# Side-chain requirements of a nanobody against a bacterial SET domain-containing protein

## The starting design and its binding site

The starting design is a nanobody (VHH) of 119 residues, modelled against a bacterial SET domain-containing protein with all three CDR loops and part of the framework in contact. All structures here are computed, and every statement about binding is a prediction drawn from a modelled interface, not a measurement.

Target sequence: MAGNDGFSPGGYLLACCKYRTKEEILELFRSLGVKYISRSRVDWEPLFSIPLDRTPYYLANKEGFERLAAVYGNHIRNAAMAPVYIKKVNDTIGLGVFAAAPIDAGEFIGEYAGVVQVAGKHTVTYTSENGYESDYSWYYLDSPQGAPPLEINGRLEGNEMRFVNHGTAPNLNVEHTIVDGQWVLFFTAARQIAKDEQLLISYGEEYWDGGYRTMAEQTDPAAVCHGKG

Starting nanobody: DVQLVESGGGLVQAGGSLRLSCAASGFTFKDYQMIWGRQAPGKGREWVSGITSDGSGSTYASSVKGRFTISRDNAKNTLYLQMNNLKPEDTALYYCARVGAGWKGRLYWGQGTQVTVSS

In silico complex, binder last:
Amino acid sequence: MAGNDGFSPGGYLLACCKYRTKEEILELFRSLGVKYISRSRVDWEPLFSIPLDRTPYYLANKEGFERLAAVYGNHIRNAAMAPVYIKKVNDTIGLGVFAAAPIDAGEFIGEYAGVVQVAGKHTVTYTSENGYESDYSWYYLDSPQGAPPLEINGRLEGNEMRFVNHGTAPNLNVEHTIVDGQWVLFFTAARQIAKDEQLLISYGEEYWDGGYRTMAEQTDPAAVCHGKG
Amino acid sequence: DVQLVESGGGLVQAGGSLRLSCAASGFTFKDYQMIWGRQAPGKGREWVSGITSDGSGSTYASSVKGRFTISRDNAKNTLYLQMNNLKPEDTALYYCARVGAGWKGRLYWGQGTQVTVSS
């Protein structure tokens, strides 16, 4: 593997344009040097003793977070995943996530699985592009008193959701709530999604301030692969 | 425009102390978590310390714990790193960074200030 966490040259990924079965997806993860995990894993143990549901942020939004946990909590506990596949979009964007079957509005898509860790703790070289070390990071909005800055990082360990791209017409909602005492980040369908449609979110304005805006446009690559569906 | 400007670096003898500052502008500093990182010659950037937006939580790399103290003054839009008992291995270009405010975000890094510790 070339050491990139999804930014490798396409040579290693050109054996298959589509990854549909769990076995194909696990092989993709192995080829990228990324450990597949179905649920986020906490790597900073003191977090287990901190009452995250007592922060001002949680309390100000408590009713909404409780509704999300009531509706989606069992999907999250069971590591549910909507019918999706992974396909190369093009050489610029890389991989994307696509619907393998129609998905109804409001349906649970998947948890963004990653390692919950101290924000920015893992070092990357500055010879790579502007902060690419954080492309798989989702930062906690603020940590409770006594906790350091935290993130969910999908760079070295994650699931299919790490490949979801930004689009100008997103069809997923980005949601978060507390399930079993821990924040979880997950996606739901914002509308009905047709089979073979790419799943897209909005990354938010701050992500793009580093010069990535021109890279955000989604294009349908002229696929070098045929018909594996 | 977001700007982060580090200062306070310099040449110091082993066992000495320095205080770094990071002046922030172009964003609402008090709403953002912040970190310090460093890069020694020929090496990748290494995380040093982090602090929450209100300053109530902080953490340190094991190599600096007990010697370095991160702090912030939200009224002055300034992040600090007090470095005591400096060692030659602390020689590096030190950078501050803003942690993203939304769930999806990027670290935004400053230009850095050089710290050189002579034996």

Residues are numbered sequentially along each chain, not by an antibody scheme. CDR3 supplies much of the interface. Its W103 lies among target W138, Y139, Y140, H176, W183 and L185 and hydrogen-bonds to H176. In the same loop, V99 and L107 rest on target Y139, K104 and R106 meet target Y207, and R98 and the backbone of A101 engage target E206.

Elsewhere, Q33 of CDR1 and S53, S56 and T59 of CDR2 face the target loop running from Y140 to P149. Framework W47 leans on target V118 and K121. Each variant is compared with the parent sequence, meaning the best design up to that point.

## CDR contacts around target Y139 and P149

The swap G105S, in CDR3, is predicted to weaken binding. The parent's glycine only grazes target S134, S137, Y139 and Y207, and the serine variant cannot be placed on the target with confidence. There may be too little room for a side chain, or the loop may need a backbone shape that glycine adopts more easily.

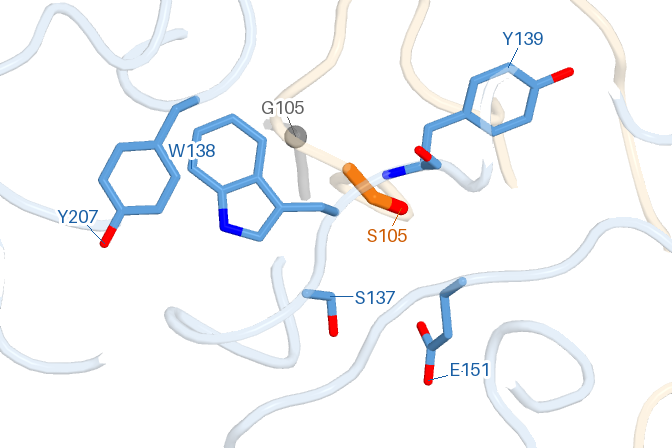
G105S near target S137, W138, Y139 and Y207, with the old side chain in gray, the new one in orange and target residues in blue. In every panel, a dashed line is a polar contact in that particular model; the text counts only contacts that most of the models share.

With G57I, in CDR2, computed binding goes down. G57 brushes target G146 and A147, so a branched side chain could crowd that turn, although the variant yields no reliable pose to confirm this. The starting design remains the parent sequence.

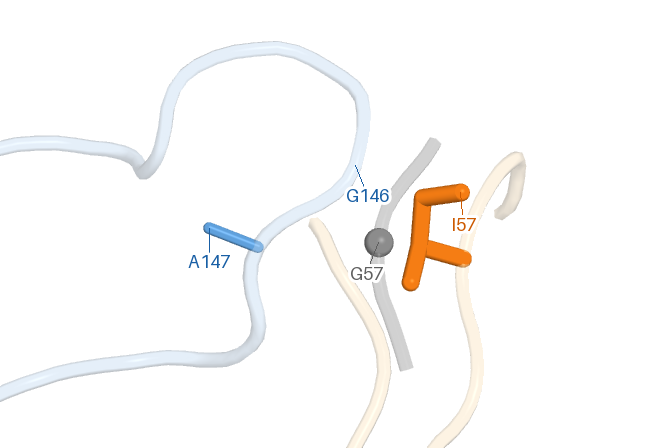
G57I beside target G146 and A147.

Q33N, in CDR1, outperforms the parent sequence in silico and is carried forward. Asparagine, shorter by a methylene, stays against target P149 but gives up the hydrogen bond to the backbone of target Y140. Binder T52 now also rests on P149, while binder S53 loses its hydrogen bond to target D142. A closer fit around the proline may outweigh the lost bonds, since exposed hydrogen bonds compete with water and often contribute little.

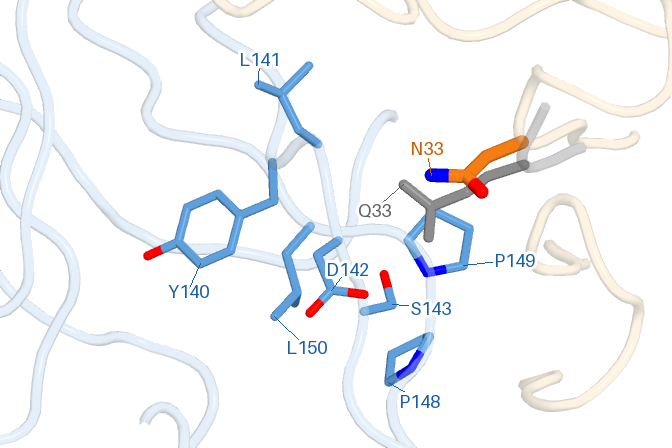
Q33N facing the target loop that includes Y140, D142 and P149.

## CDR3 near target E206 to D209

The CDR3 swap R98E sends computed binding down sharply. In the current parent, R98 forms a salt bridge with target D209. The variant has no dependable pose, but the charge reversal probably replaces that attraction with repulsion from target D209 and nearby E206.

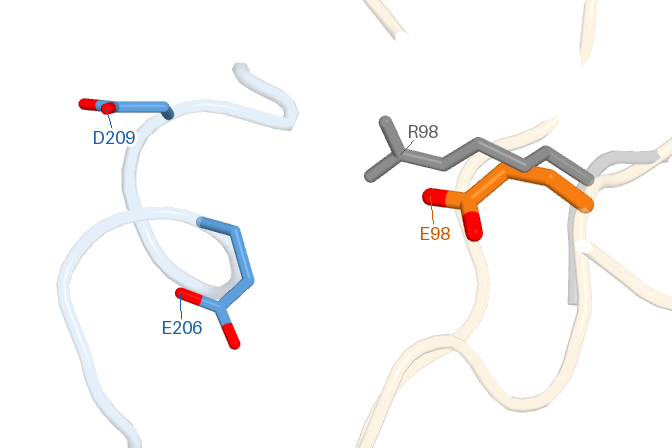
R98E with target E206 and D209.

R106Y, further along CDR3, underperforms by a wide margin in silico. Here the parent's arginine lies against target Y207 and hydrogen-bonds to the backbone of target G131. A rigid, neutral ring may be unable to match its reach and charge, though the modelled complex is too uncertain to show this. Both arginines stay.

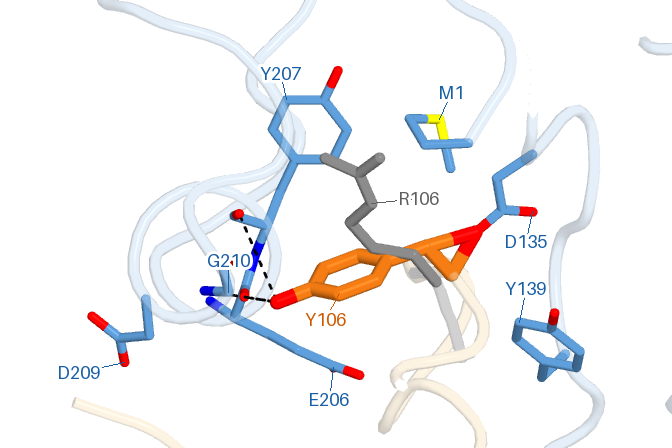
R106Y among target residues including Y139, E206, Y207 and D209.

## CDR2 and the near side of CDR3

S53K, in CDR2, is predicted to strengthen binding and joins the parent sequence. Serine has no stable target contact at this stage, whereas lysine just reaches target L141 and S143. Binder W103 meanwhile loses its contact with target W183. The longer, positive side chain may suit a loop that carries the acidic D142, but no salt bridge appears, and such light contacts explain the gain only in part.

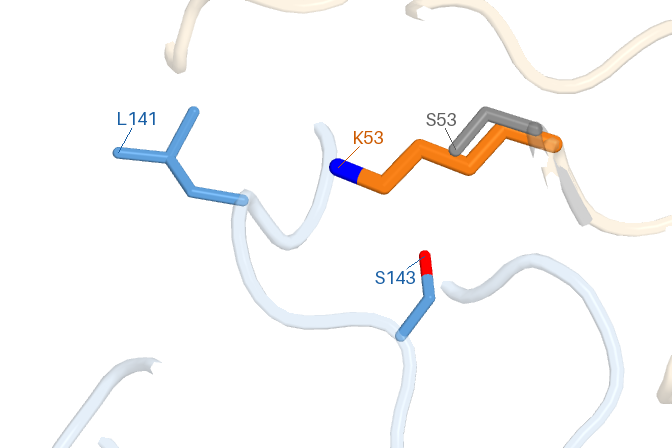
S53K next to target L141 and S143.

Under G100W, in CDR3, computed binding drops steeply. The glycine makes glancing contact with target Y139 and E206, and no trustworthy pose emerges for tryptophan. The large indole probably cannot fit without displacing the loop.

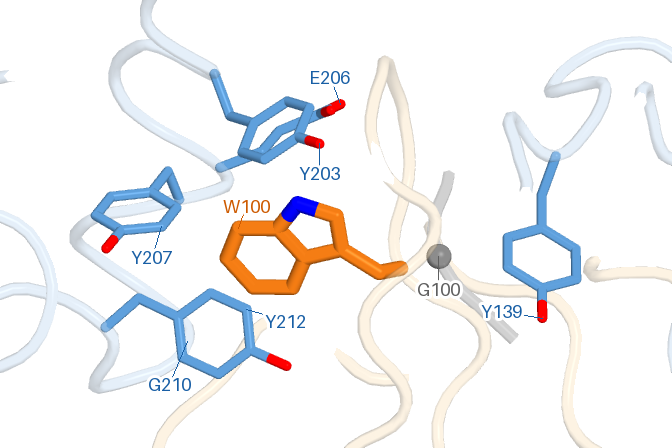
G100W with target Y139, Y203, E206 and Y207.

T52S, in CDR2, greatly outperforms the parent sequence in silico and is retained. Threonine presses on target P148 and P149, while serine, lacking the methyl group, only skims target S143, A147 and P149.

The gains appear at other binder positions. K53 settles against target S143, S56 hydrogen-bonds to the backbone of target G146, and K104 hydrogen-bonds to the backbone of target S134. The methyl group may have acted as a wedge, so that less contact at one position allows better seating across the interface.

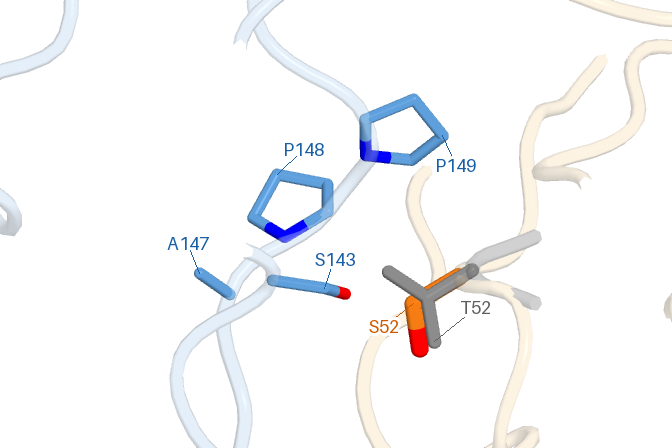
T52S beside target S143, A147, P148 and P149.

The adjacent swap I51L leaves computed binding essentially unchanged. Either isomer makes only marginal contact with target P149, which suggests that the interface is indifferent to where this side chain branches. The parent keeps I51.

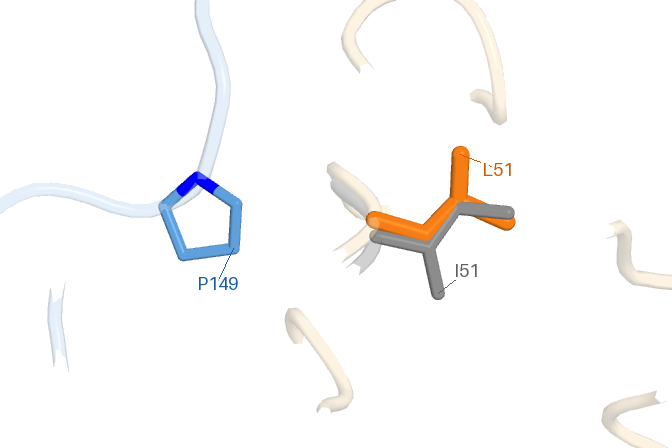
I51L near target P149.

G100V, in CDR3, is predicted to weaken binding severely. Where glycine lightly meets target Y139 and E206, valine gives no well-defined complex. Since valine is much smaller than tryptophan, even moderate bulk seems to be too much here.

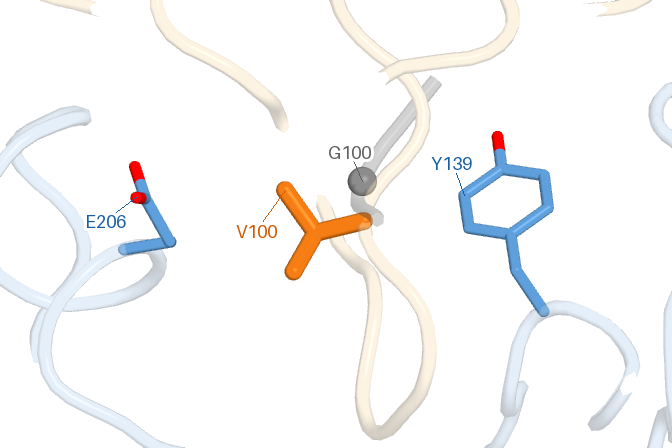
G100V with target Y139 and E206.

With G100I, computed binding also falls far below that of the parent. Isoleucine does pack against target E206, and binder G105 gains a main-chain hydrogen bond with target S137. However, the backbone of binder A101 loses its bond to E206, and binder W103 loses both its contact with target I152 and its hydrogen bond to target H176. Together, the swaps at position 100 suggest that glycine's small size or backbone freedom lets its neighbours sit properly, and G100 stays.

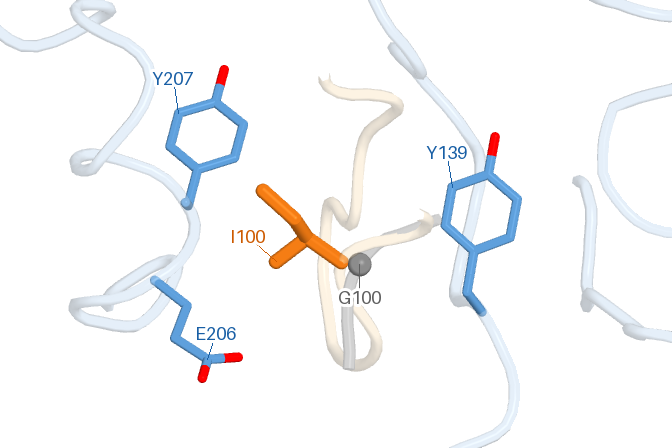
G100I with target Y139, E206 and Y207.

## The CDR3 tip and its aromatic surroundings

A101T underperforms the parent sequence in silico and is set aside. Threonine preserves the backbone hydrogen bond to target E206 and adds a side-chain bond to the same residue. Yet binder W103 loses contact with target I152, and binder K104 loses its bonds to the backbone of target S134 and S137. The local gain apparently comes at the cost of shifting the loop tip.

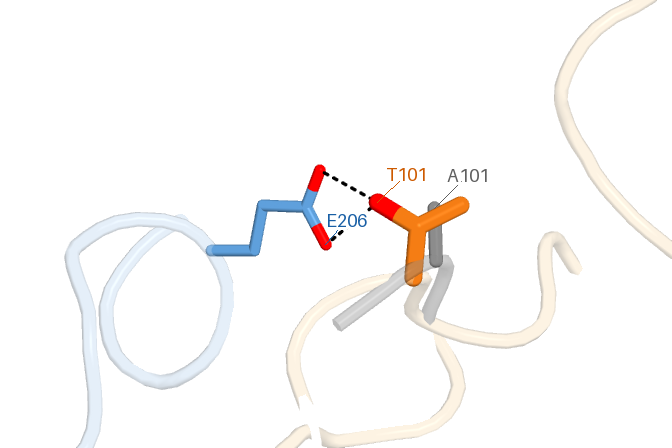
A101T beside target E206.

For W103F, computed binding goes down. The parent's tryptophan fills a largely hydrophobic pocket formed by target W138, Y139, Y140, L141, I152, H176 and L185. Phenylalanine keeps the main-chain bond with Y139, still meets W138, L141, H176 and L185, and adds target V174. It no longer packs against Y139, Y140 or I152, and it has no ring NH to bond with H176.

Binder K104 also loses its bonds to target S134 and S137, and binder L107 leaves target E133. An aromatic ring alone thus seems insufficient, and W103 is kept.

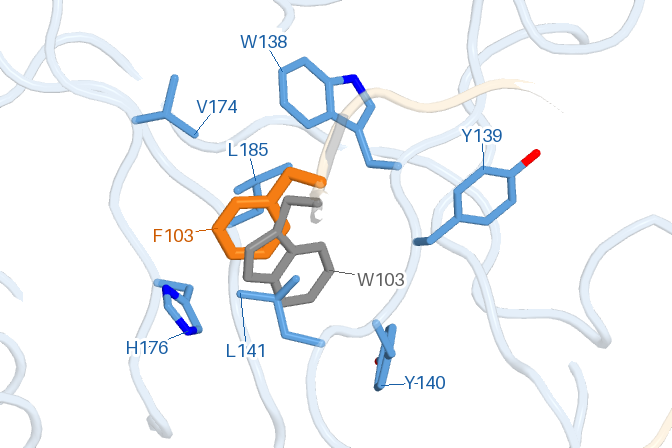
W103F among target W138, Y139, Y140, L141, V174, H176 and L185.

R106K performs about as well as the parent sequence in silico. Lysine retains the packing against target Y207 and Y212 and the hydrogen bond to the backbone of target D209, losing only the bond to the Y207 backbone. Set beside R106Y, this suggests that a long, flexible, positive side chain matters more than the guanidinium group itself. The parent retains arginine.

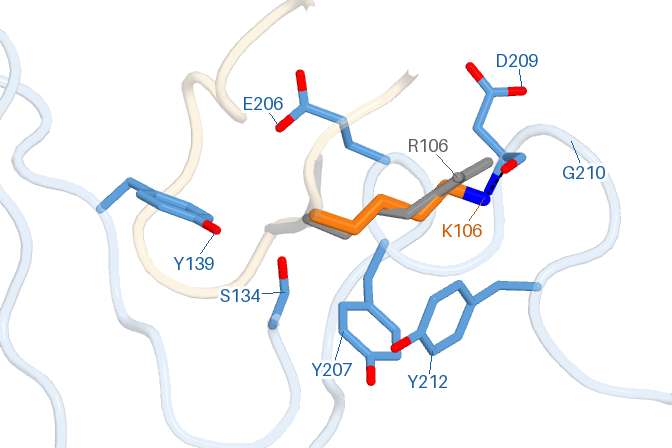
R106K with target residues including Y207, D209 and Y212.

W103R is predicted to weaken binding and is not adopted. Arginine touches target W138 and S202 but abandons the rest of the pocket, plausibly because a charge is costly to bury there. Binder K104 and L107 lose the same contacts as with phenylalanine. New backbone hydrogen bonds from framework R45 to target T125 and S128 suggest a shifted pose, and they evidently do not compensate.

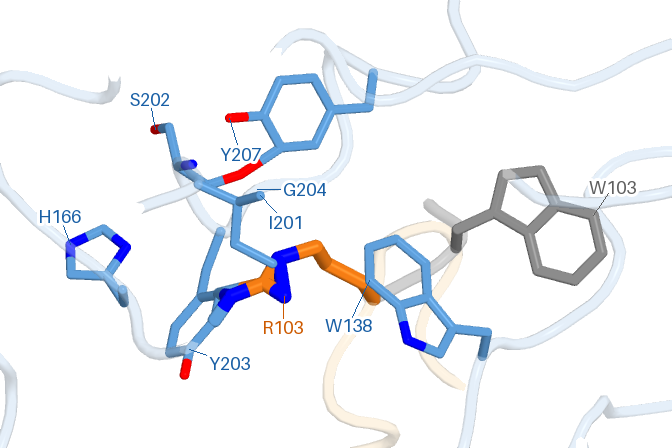
W103R, with the old binder laid onto the new pose, near target W138, S202, Y203 and Y207.

## The interface as a whole

The best design combines Q33N, T52S and S53K. It far outperforms the starting design in silico, and its interface is predicted with confidence.

Final nanobody: DVQLVESGGGLVQAGGSLRLSCAASGFTFKDYNMIWGRQAPGKGREWVSGISKDGSGSTYASSVKGRFTISRDNAKNTLYLQMNNLKPEDTALYYCARVGAGWKGRLYWGQGTQVTVSS

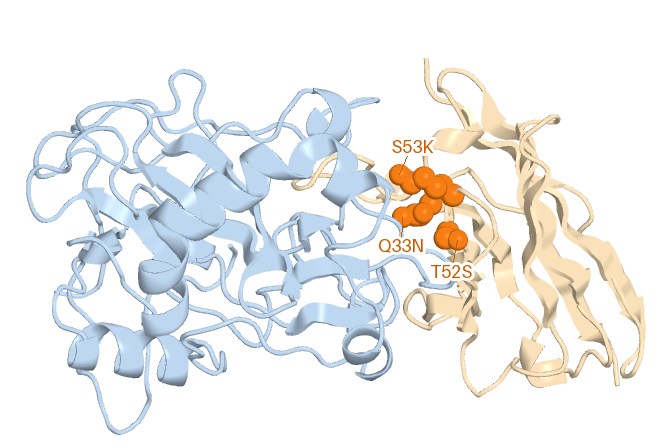
The final complex, with the target in pale blue, the binder in pale orange and the side chains that differ from the start as orange spheres.

The predictions favor a binder anchored by CDR3. Tryptophan suits position 103, where it fills the hydrophobic pocket and bonds to target H176, while binder K104 holds the target backbone at S134, D135 and S137. Arginine at 98 complements target D209, and either arginine or lysine at 106 lies along target Y207 and Y212. Binder Y32 and framework R45, W47 and W109 extend the modelled interface, although no variant tests them.

Against the target loop from S143 to P149, the predictions favor compact polar residues, asparagine at 33 and serine at 52, with lysine reaching out from 53. They favor keeping glycine at 57, 105 and especially 100, and alanine at 101. They disfavor an acid at 98, tyrosine at 106, a smaller ring or a charge at 103, and swaps that gain a local contact while loosening the hold of W103 and K104.